Client: How does an antibody grip a site where an acidic, polar loop lies beside helices bearing both charged and greasy side chains? My target is L-rhamnose mutarotase from Shouchella clausii.

Target sequence: MIRKATVMKVYKDKYDDYKQRHDKLWPEMAEMLKAHGVHHYSIFLLEETGQLFAYLLVEDEDSFSEVAKTEICQKWWAYMAPLMETNDDLSPVSHDLKEVFYLA

Starting antibody Fv: VH: EVQLVQSGAEVKKPGSSVKVSCKASGGTSITLITSWVRQAPGQGLEWMGVIYDITGRTDYAQKFQGRVTITADESTSTAYMELSSLRSEDTAVYYCARLVFIPGGFPVSYWGQGTLVTVSS VL: NFMLTQPHSVSESPGKTVTISCTRSSGSISGSFFQWYQQRPGSAPTTVIYRDDERPSGVPDRFSGSIDSSSNSASLTISGLKTEDEADYYCQSTDSKIKYRVFGGGTKLTVL

Folding the sequences together gives this model.
């Protein structure tokens, strides 16, 4: 599986709401992620800066690239958009992180 | 194809209000946000505000805060912009721009044909 | 808040290539998508570029978008210019911190 990590940003006054919405992740969103080969999806918050560090395993890049083209993903992003920095199309502003060390 | 149709031109007196509608049509499309943008004669595009159609949240440009109200009716695929306390400098073409998702691609913004609002005494 | 600055006008001959710049006044250009809109006289704007460099269906591939982090600018490039390309062009981005949409002042393209 391919290891992926990204960083996003949540607004300072929205930390609890961000967590609560993920605690109640829509079942269809979870099913869609699993169907696209996503595993071990964790998001960590650095409270000082509002940075959200996501880590996940994906089975293949092509299947993962299709996540954004699903209706459920777009609805989830629109739902989350008020809490965090987004692009004009409501996708989270995110930066891919370079892996610099891995210990199996 | 996604089509946005706006309500017709209006002539208004200073101090009154105008409400412009923007109806979306086009198959299985989903509207994610609706922005309202105006253009005074000979001028550029000026953003007025946005509604997040899924959540109903709005954000307004500071210039229009307190005078503009943006709403959406999901059942009719129609968004509305109401501007109150009209002045002569509010004479402009008012556009809706809607971010529309069609499954299998990324969301794209489509524009209505525009609604001319003329404010004169 | 930031502003987007475009040249007031540009001109070029049919068949040639033109580039229209859009410079962000403060903060890094990276992290937010740019859109480009074409507006012909008397008409509504239409989207010609979104997500920095993507074309909507029906927009010819002679339209392209790019980002230059070193100059903190986005660019619209139109190759093989046609007389029907004569229009006003607006760049647009979003201030992701406050959710405001920001438009450039517009560029009048003349095809001589």
């Amino acid at each position: 599986m391919i290891r992926k990590a990204t960083v996003m940003k949540v607004y300072k006054d929205k930390y609890d709401d961000y967590k609560q919405r993920h605690d109640k992740l829509w079942p269809e969103m979870a099913e869609m992620l699993k169907a696209h080969g996503v595993h071990h999806y964790s998001i960590f918050l650095l409270e000082e800066t509002g940075q959200l560090f996501a880590y996940l395993l994906v089975e293949d890049e092509d299947s993962f690239s299709e996540v954004a083209k699903t209706e459920i993903c777009q609805k989830w992003w629109a739902y989350m958009a008020p809490l965090m920095e987004t692009n004009d199309d409501l996708s989270p502003v995110s930066h891919d992180l370079k892996e610099v060390f891995y210990l199996a | 194809e996604v089509q946005l149709v706006q309500s017709g031109a209006e002539v208004k007196k200073p101090g009154s209000s105008v409400k412009v509608s923007c109806k979306a049509s086009g198959g299985t499309s989903i509207t994610l946000i609706t922005s309202w943008v105006r253009q005074a004669p000979g001028q550029g595009l000026e953003w007025m505000g946005v509604i997040y159609d899924i959540t109903g949240r709005t954000d307004y440009a500071q210039k229009f805060q307190g005078r503009v109200t943006i709403t959406a009716d999901e059942s009719t695929s129609t968004a509305y912009m109401e501007l109150s306390s009209l002045r002569s400098e509010d004479t402009a073409v008012y556009y809706c721009a809607r971010l529309v998702f069609i499954p299998g691609g990324f969301p794209v913004s489509y524009w209505g044909q525009g609604t001319l609002v003329t404010v004169s005494s | 808040n930031f502003m987007l600055t475009q040249p007031h006008s540009v001109s070029e001959s049919p068949g040639k290539t033109v580039t229209i710049s859009c410079t962000r006044s403060s903060g890094s250009i990276s992290g937010s998508f740019f859109q480009w809109y074409q507006q012909r006289p008397g008409s509504a704007p239409t989207t010609v570029i979104y997500r920095d460099d993507e074309r909507p269906s029906g927009v010819p591939d002679r339209f392209s978008g790019s980002i230059d982090s070193s100059s903190n600018s986005a660019s619209l490039t139109i190759s093989g210019l046609k007389t029907e390309d004569e229009a006003d062009y607006y760049c647009q981005s979003t201030d992701s911190k406050i959710k405001y949409r920001v438009f450039g002042g517009g560029t009048k393209l003349t095809v001589l």

Consultant: Polar groups that lose their water need new partners, and nonpolar ones need a close fit. Every structure and outcome here is predicted rather than measured. Numbering is sequential along each chain, and residues without a heavy-chain or light-chain label belong to the target.

Client: What happens with light-chain T94R and K99R?

Consultant: The threonine hydrogen-bonds to D88, while the lysine touches Y11 and bonds to T86 and the backbones of A81 and M84. The modelled interface improves, and this becomes the working design. Light-chain R94 bonds to the side chain and backbone of T86 and lies against N87 and D88; light-chain R99 keeps only the Y11 contact. A long, positive donor plausibly suits this acidic loop, though the mutations' effects are not separated.

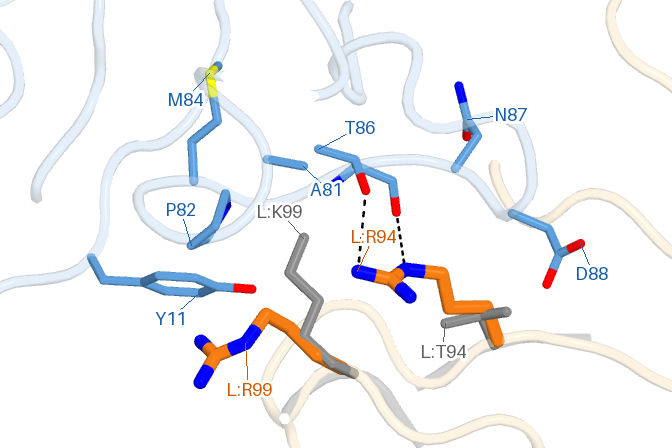
Light-chain T94R and K99R near Y11, T86, N87 and D88, with old side chains gray, new ones orange and target residues blue. Only one of the repeated predictions is pictured each time, with dashes for its possible hydrogen bonds; the text goes by what most predictions agree on, which may be fewer bonds.

Client: And heavy-chain I33Y with P107N?

Consultant: The isoleucine rests on L90, the proline on Q74 and D89. This variant scores far below the working design. The tyrosine keeps L90 and hydrogen-bonds to D88, and the asparagine bonds to Q74. Those bonds may fail to repay the added bulk or a looser loop.

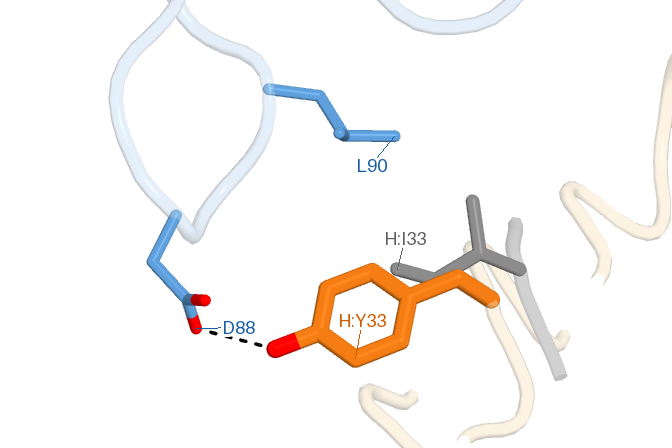
Heavy-chain I33Y beside D88 and L90.

Client: What about light-chain S96H and R99V?

Consultant: The serine bonds to E85 and, through its backbone, to Y11, which the arginine also touches. The variant is predicted to bind worse. Histidine keeps the backbone bond and touches E85 and V93, but the E85 hydrogen bond goes, and valine finds no stable partner. Either loss could be responsible.

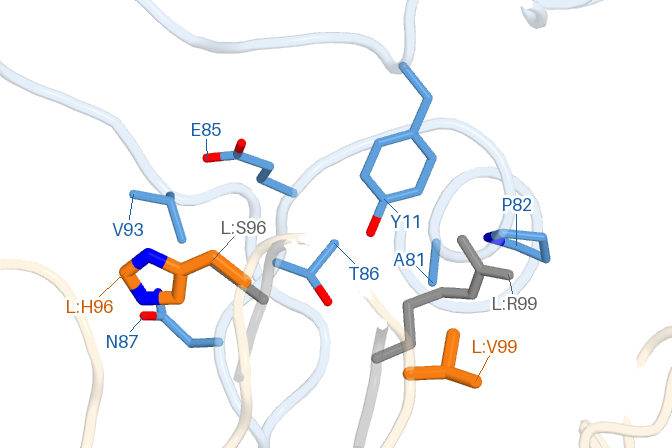
Light-chain S96H and R99V with Y11, E85 and V93.

Client: Suppose we make light-chain R94S and R99K.

Consultant: The first arginine spans T86 to D88, and the second leans on Y11. The modelled interface deteriorates. Serine bonds to D88, and lysine to Y11 and the A81 and M84 backbones. This resembles the starting arrangement, suggesting that these bonds are worth less than arginine's reach along the loop.

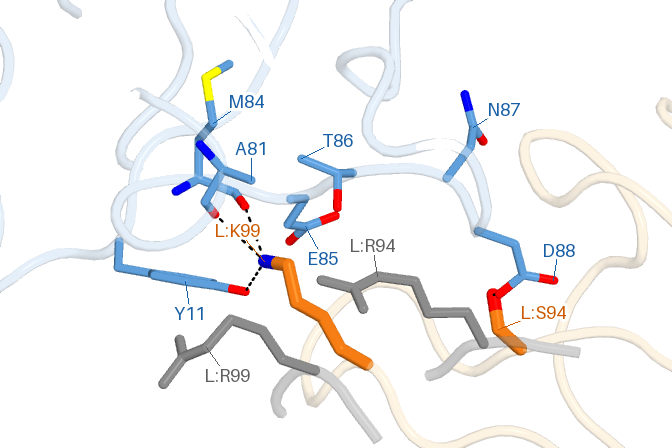
Light-chain R94S and R99K among Y11, A81, M84, T86 and D88.

Client: How about heavy-chain G104A with light-chain F33H?

Consultant: The glycine grazes K69, and the phenylalanine covers N87 and D89. The variant scores level with the working design, which stays as it is. Alanine still only grazes K69, and histidine retains N87, so both substitutions seem tolerable together.

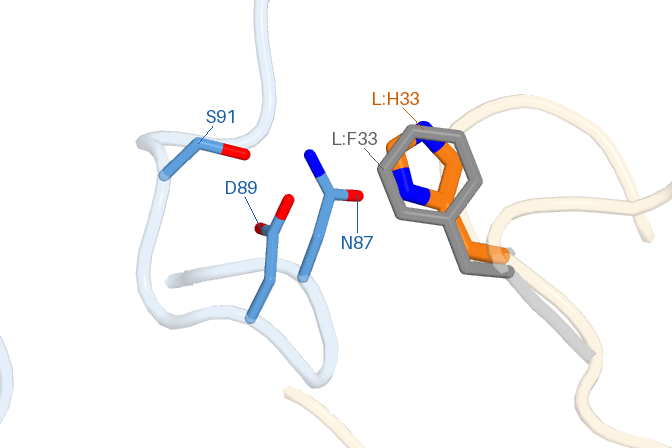
Light-chain F33H near N87, D89 and S91.

Client: What does light-chain R94Y do alone?

Consultant: It replaces the arginine that bonds to T86 and lies along N87 and D88. The modelled interface probably deteriorates. Tyrosine preserves the packing without the T86 bonds, hinting that hydrogen bonding or positive charge matters here beyond bulk.

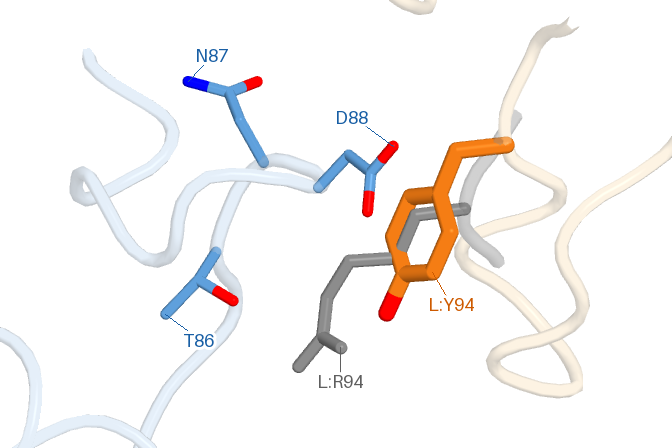
Light-chain R94Y beside T86, N87 and D88.

Client: And light-chain R101E?

Consultant: That arginine forms a salt bridge with D88. This variant is predicted to bind far worse, and no reliable bound arrangement emerges. The likely cause is repulsion between the new carboxylate and D88.

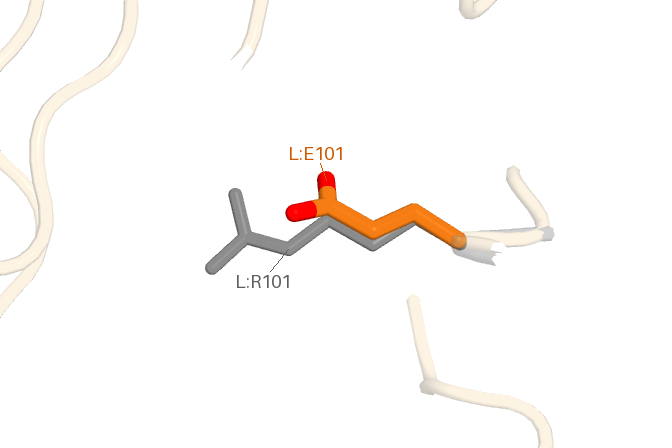
Light-chain R101E, with the old binder laid onto the new pose and no target residue close enough to draw.

Client: What comes of light-chain K97W?

Consultant: The lysine only brushes Y11 and E85. The result scores below the working design. Tryptophan lies against K9, Y11 and E85, and its backbone bonds to Y11. These richer contacts do not explain the decline.

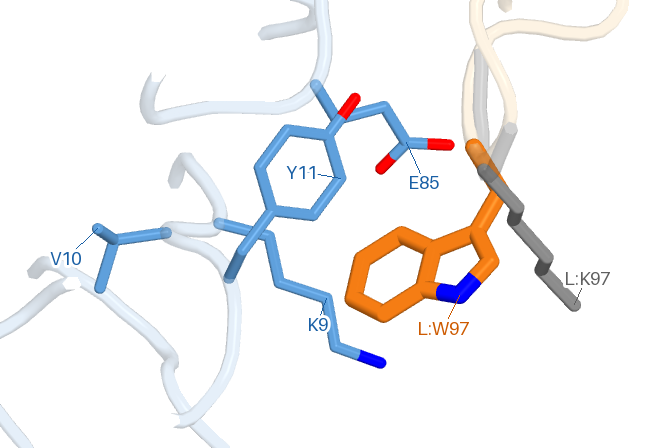
Light-chain K97W with K9, V10, Y11 and E85.

Client: How do heavy-chain G105D and light-chain Q35H fare?

Consultant: The glycine's backbone bonds to Q74, and the glutamine bonds to D88. The modelled interface deteriorates sharply, leaving no trustworthy pose to inspect. Aspartate might crowd the antibody's loop or repel the acidic site, and histidine might miss D88.

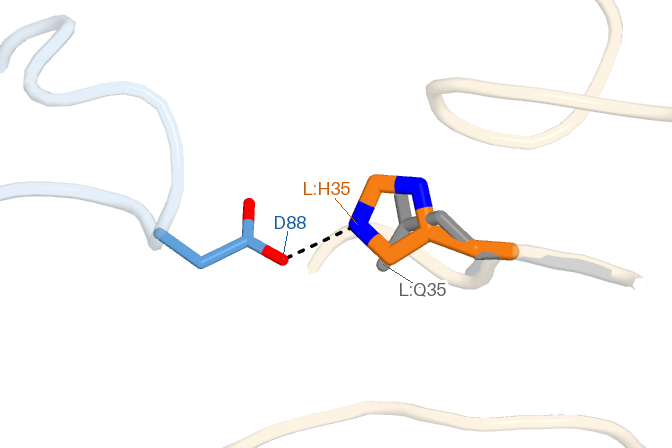
Light-chain Q35H near D88, with the old binder laid onto the new pose.

Client: What about heavy-chain I33L?

Consultant: The isoleucine sits against L90. This variant is predicted to bind better and becomes the working design. Leucine also meets L90, and neighbouring heavy-chain L32 gains contact with K75. Moving the branch point away from the backbone probably eases the fit while keeping the contact nonpolar.

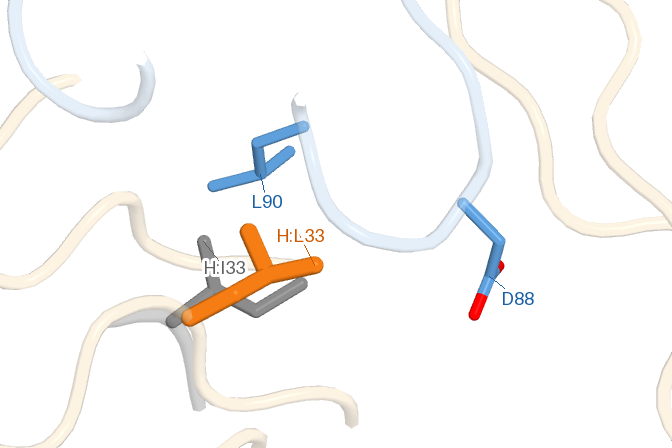
Heavy-chain I33L beside D88 and L90.

Client: And heavy-chain I30T with P107S?

Consultant: The isoleucine touches K75 and the proline Q74. Predicted binding is about the same, so neither mutation is carried forward. Threonine keeps K75 and adds a hydrogen bond to E71, while serine only skims Q74 and D89. A gain could be offsetting a loss.

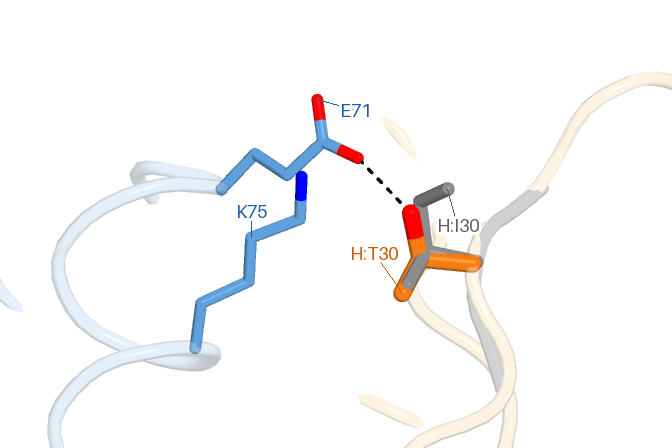
Heavy-chain I30T near E71 and K75.

Client: What if heavy-chain P107S comes with light-chain K97A instead?

Consultant: The proline rests on Q74, and the lysine has marginal contact with Y11 and E85. This pair scores far below the working design. Serine now bonds to Q74, but heavy-chain G105 loses its bond there, and heavy-chain L32 leaves Q74 and K75. Alanine remains peripheral. The helix contacts may be disturbed, but the previous variant tolerates the same serine, so it cannot take the blame alone.

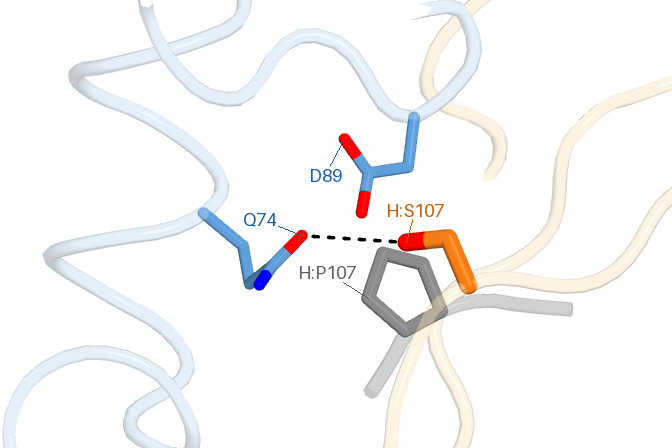
Heavy-chain P107S with Q74 and D89.

Client: How about heavy-chain L99N and F106L?

Consultant: The leucine lies against D89 and L90, the phenylalanine against K69. The variant is predicted to bind far worse, with no dependable placement on the target. A polar amide beside L90, or the loss of a broad ring along the hydrocarbon stem of K69, could undermine the packing.

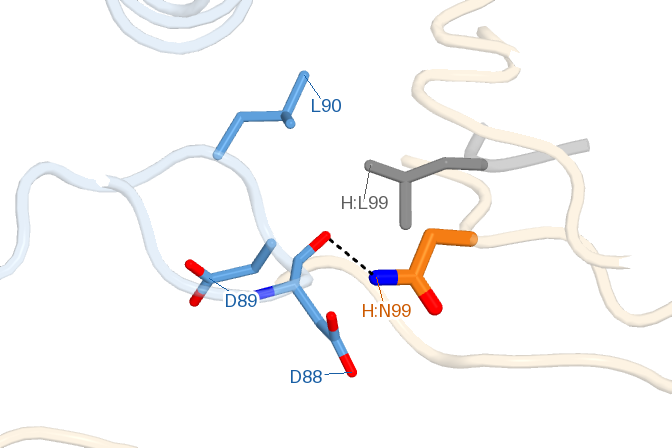
Heavy-chain L99N near D88, D89 and L90.

Client: And light-chain F33Y with R94S?

Consultant: The phenylalanine covers N87 and D89, while the arginine bonds to T86 and touches N87 and D88. The modelled interface deteriorates greatly. Tyrosine keeps the ring's contacts, but serine reaches only D88. Every variant that removes this arginine fares worse or probably worse, which implicates its loss, although the added hydroxyl on the ring may contribute.

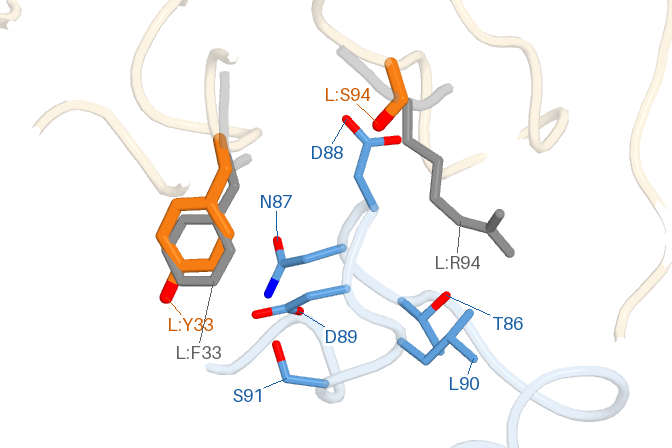
Light-chain F33Y and R94S along the target loop from T86 to S91.

Client: What happens with heavy-chain F101Y and light-chain S32N?

Consultant: The phenylalanine contacts T70, E71 and Q74, and the serine scarcely reaches N87. This variant scores above the working design and replaces it. Tyrosine stays against E71 and Q74, while asparagine rests on N87 and bonds to the backbones of T86 and D88. The amide's longer reach is an attractive explanation, but neither mutation appears alone.

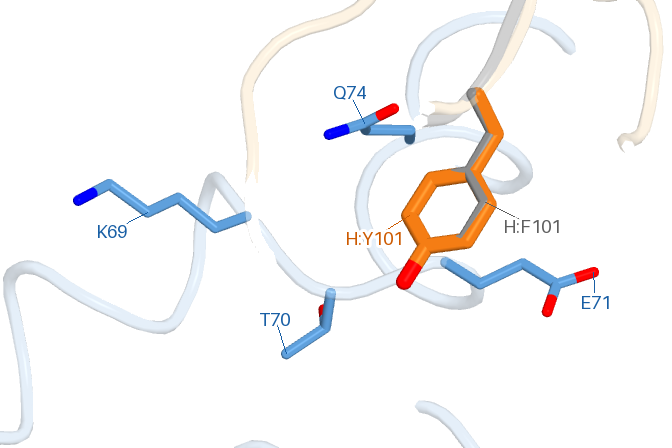
Heavy-chain F101Y with K69, T70, E71 and Q74.

Client: What about heavy-chain G105N with light-chain Q35N?

Consultant: The glycine bonds through its backbone to Q74, and the glutamine bonds to D88. The pair is predicted to bind worse. Both bonds vanish, with the heavy-chain asparagine just brushing K69 and the light-chain one hardly reaching D88. The amide may now be too short for D88, and a side chain in place of glycine may shift the antibody's loop.

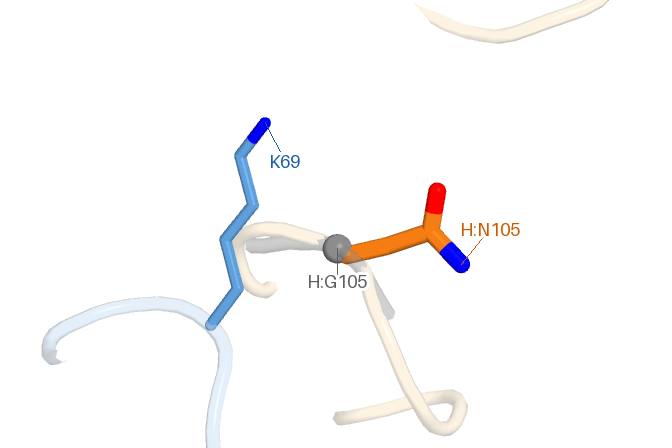
Heavy-chain G105N beside K69.

Client: And heavy-chain L32S with G105W?

Consultant: The leucine lies across Q74, K75 and A78, and the glycine bonds to Q74. The variant scores far below the working design and has no convincing bound pose. Serine presumably gives up helix packing, while tryptophan may find no room.

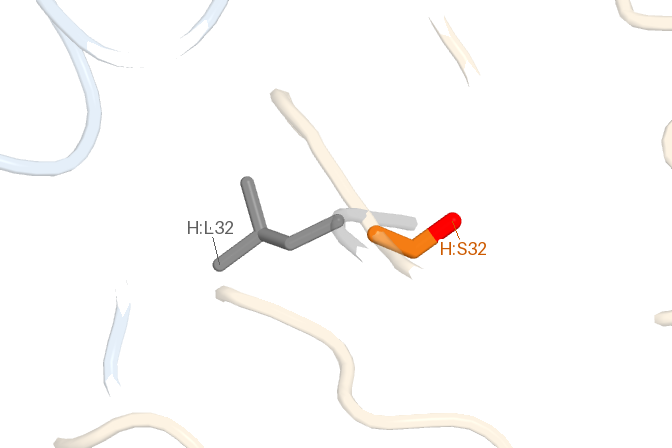
Heavy-chain L32S, with the old binder laid onto the new pose and no target residue near enough to show.

Client: How do light-chain K97S and R101A fare?

Consultant: The lysine skims Y11 and E85, and the arginine pairs with D88. The modelled interface probably deteriorates. Serine stays marginal, and alanine makes no lasting contact. Losing the salt bridge is the likely cost, apparently a milder one than reversing its charge.

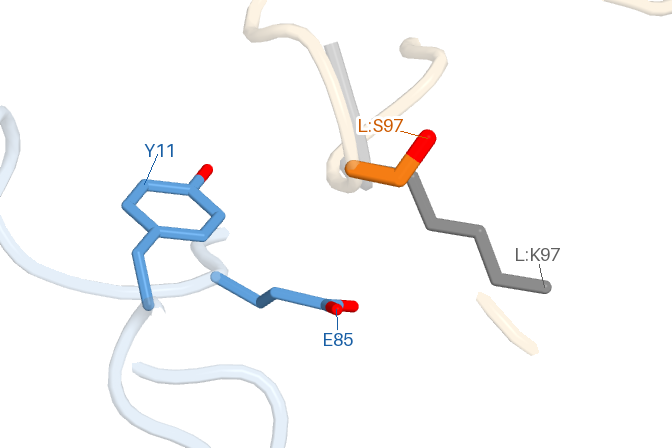
Light-chain K97S near Y11 and E85.

Client: Which design comes out best overall?

Consultant: The one carrying heavy-chain I33L and F101Y with light-chain S32N, T94R and K99R. It is predicted to bind far better than the start, and its interface is modelled with confidence.

Final sequence: VH: EVQLVQSGAEVKKPGSSVKVSCKASGGTSITLLTSWVRQAPGQGLEWMGVIYDITGRTDYAQKFQGRVTITADESTSTAYMELSSLRSEDTAVYYCARLVYIPGGFPVSYWGQGTLVTVSS VL: NFMLTQPHSVSESPGKTVTISCTRSSGSISGNFFQWYQQRPGSAPTTVIYRDDERPSGVPDRFSGSIDSSSNSASLTISGLKTEDEADYYCQSRDSKIRYRVFGGGTKLTVL

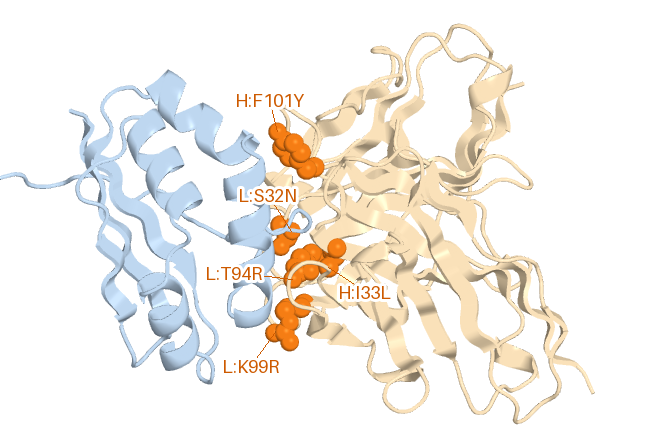
The whole final complex, with the target pale blue, the binder pale orange and side chains that differ from the start as orange spheres.

Client: So what does this target want from a binder?

Consultant: At the acidic loop, the predictions favor positive charge and hydrogen-bond donors with enough reach. Light-chain R101, Q35 and Q92 converge on D88, light-chain R51 pairs with D89, and light-chain S96 bonds to E85. Light-chain R94 and N32 engage the loop's backbone. The roles of light-chain R51 and Q92 rest on modelled contacts alone.

Around L90 and the helices, they favor well-fitted aliphatic and aromatic side chains: heavy-chain L33, L99 and Y52 at L90, heavy-chain L32 across Q74, K75 and A78, heavy-chain Y101 at E71, and heavy-chain F106 at K69. Heavy-chain G105 and P107 look safest kept, though they change only alongside other mutations.

The predictions argue against negative charge facing D88, against shortening the donors that reach the loop, and against adding bulk merely to gain contacts.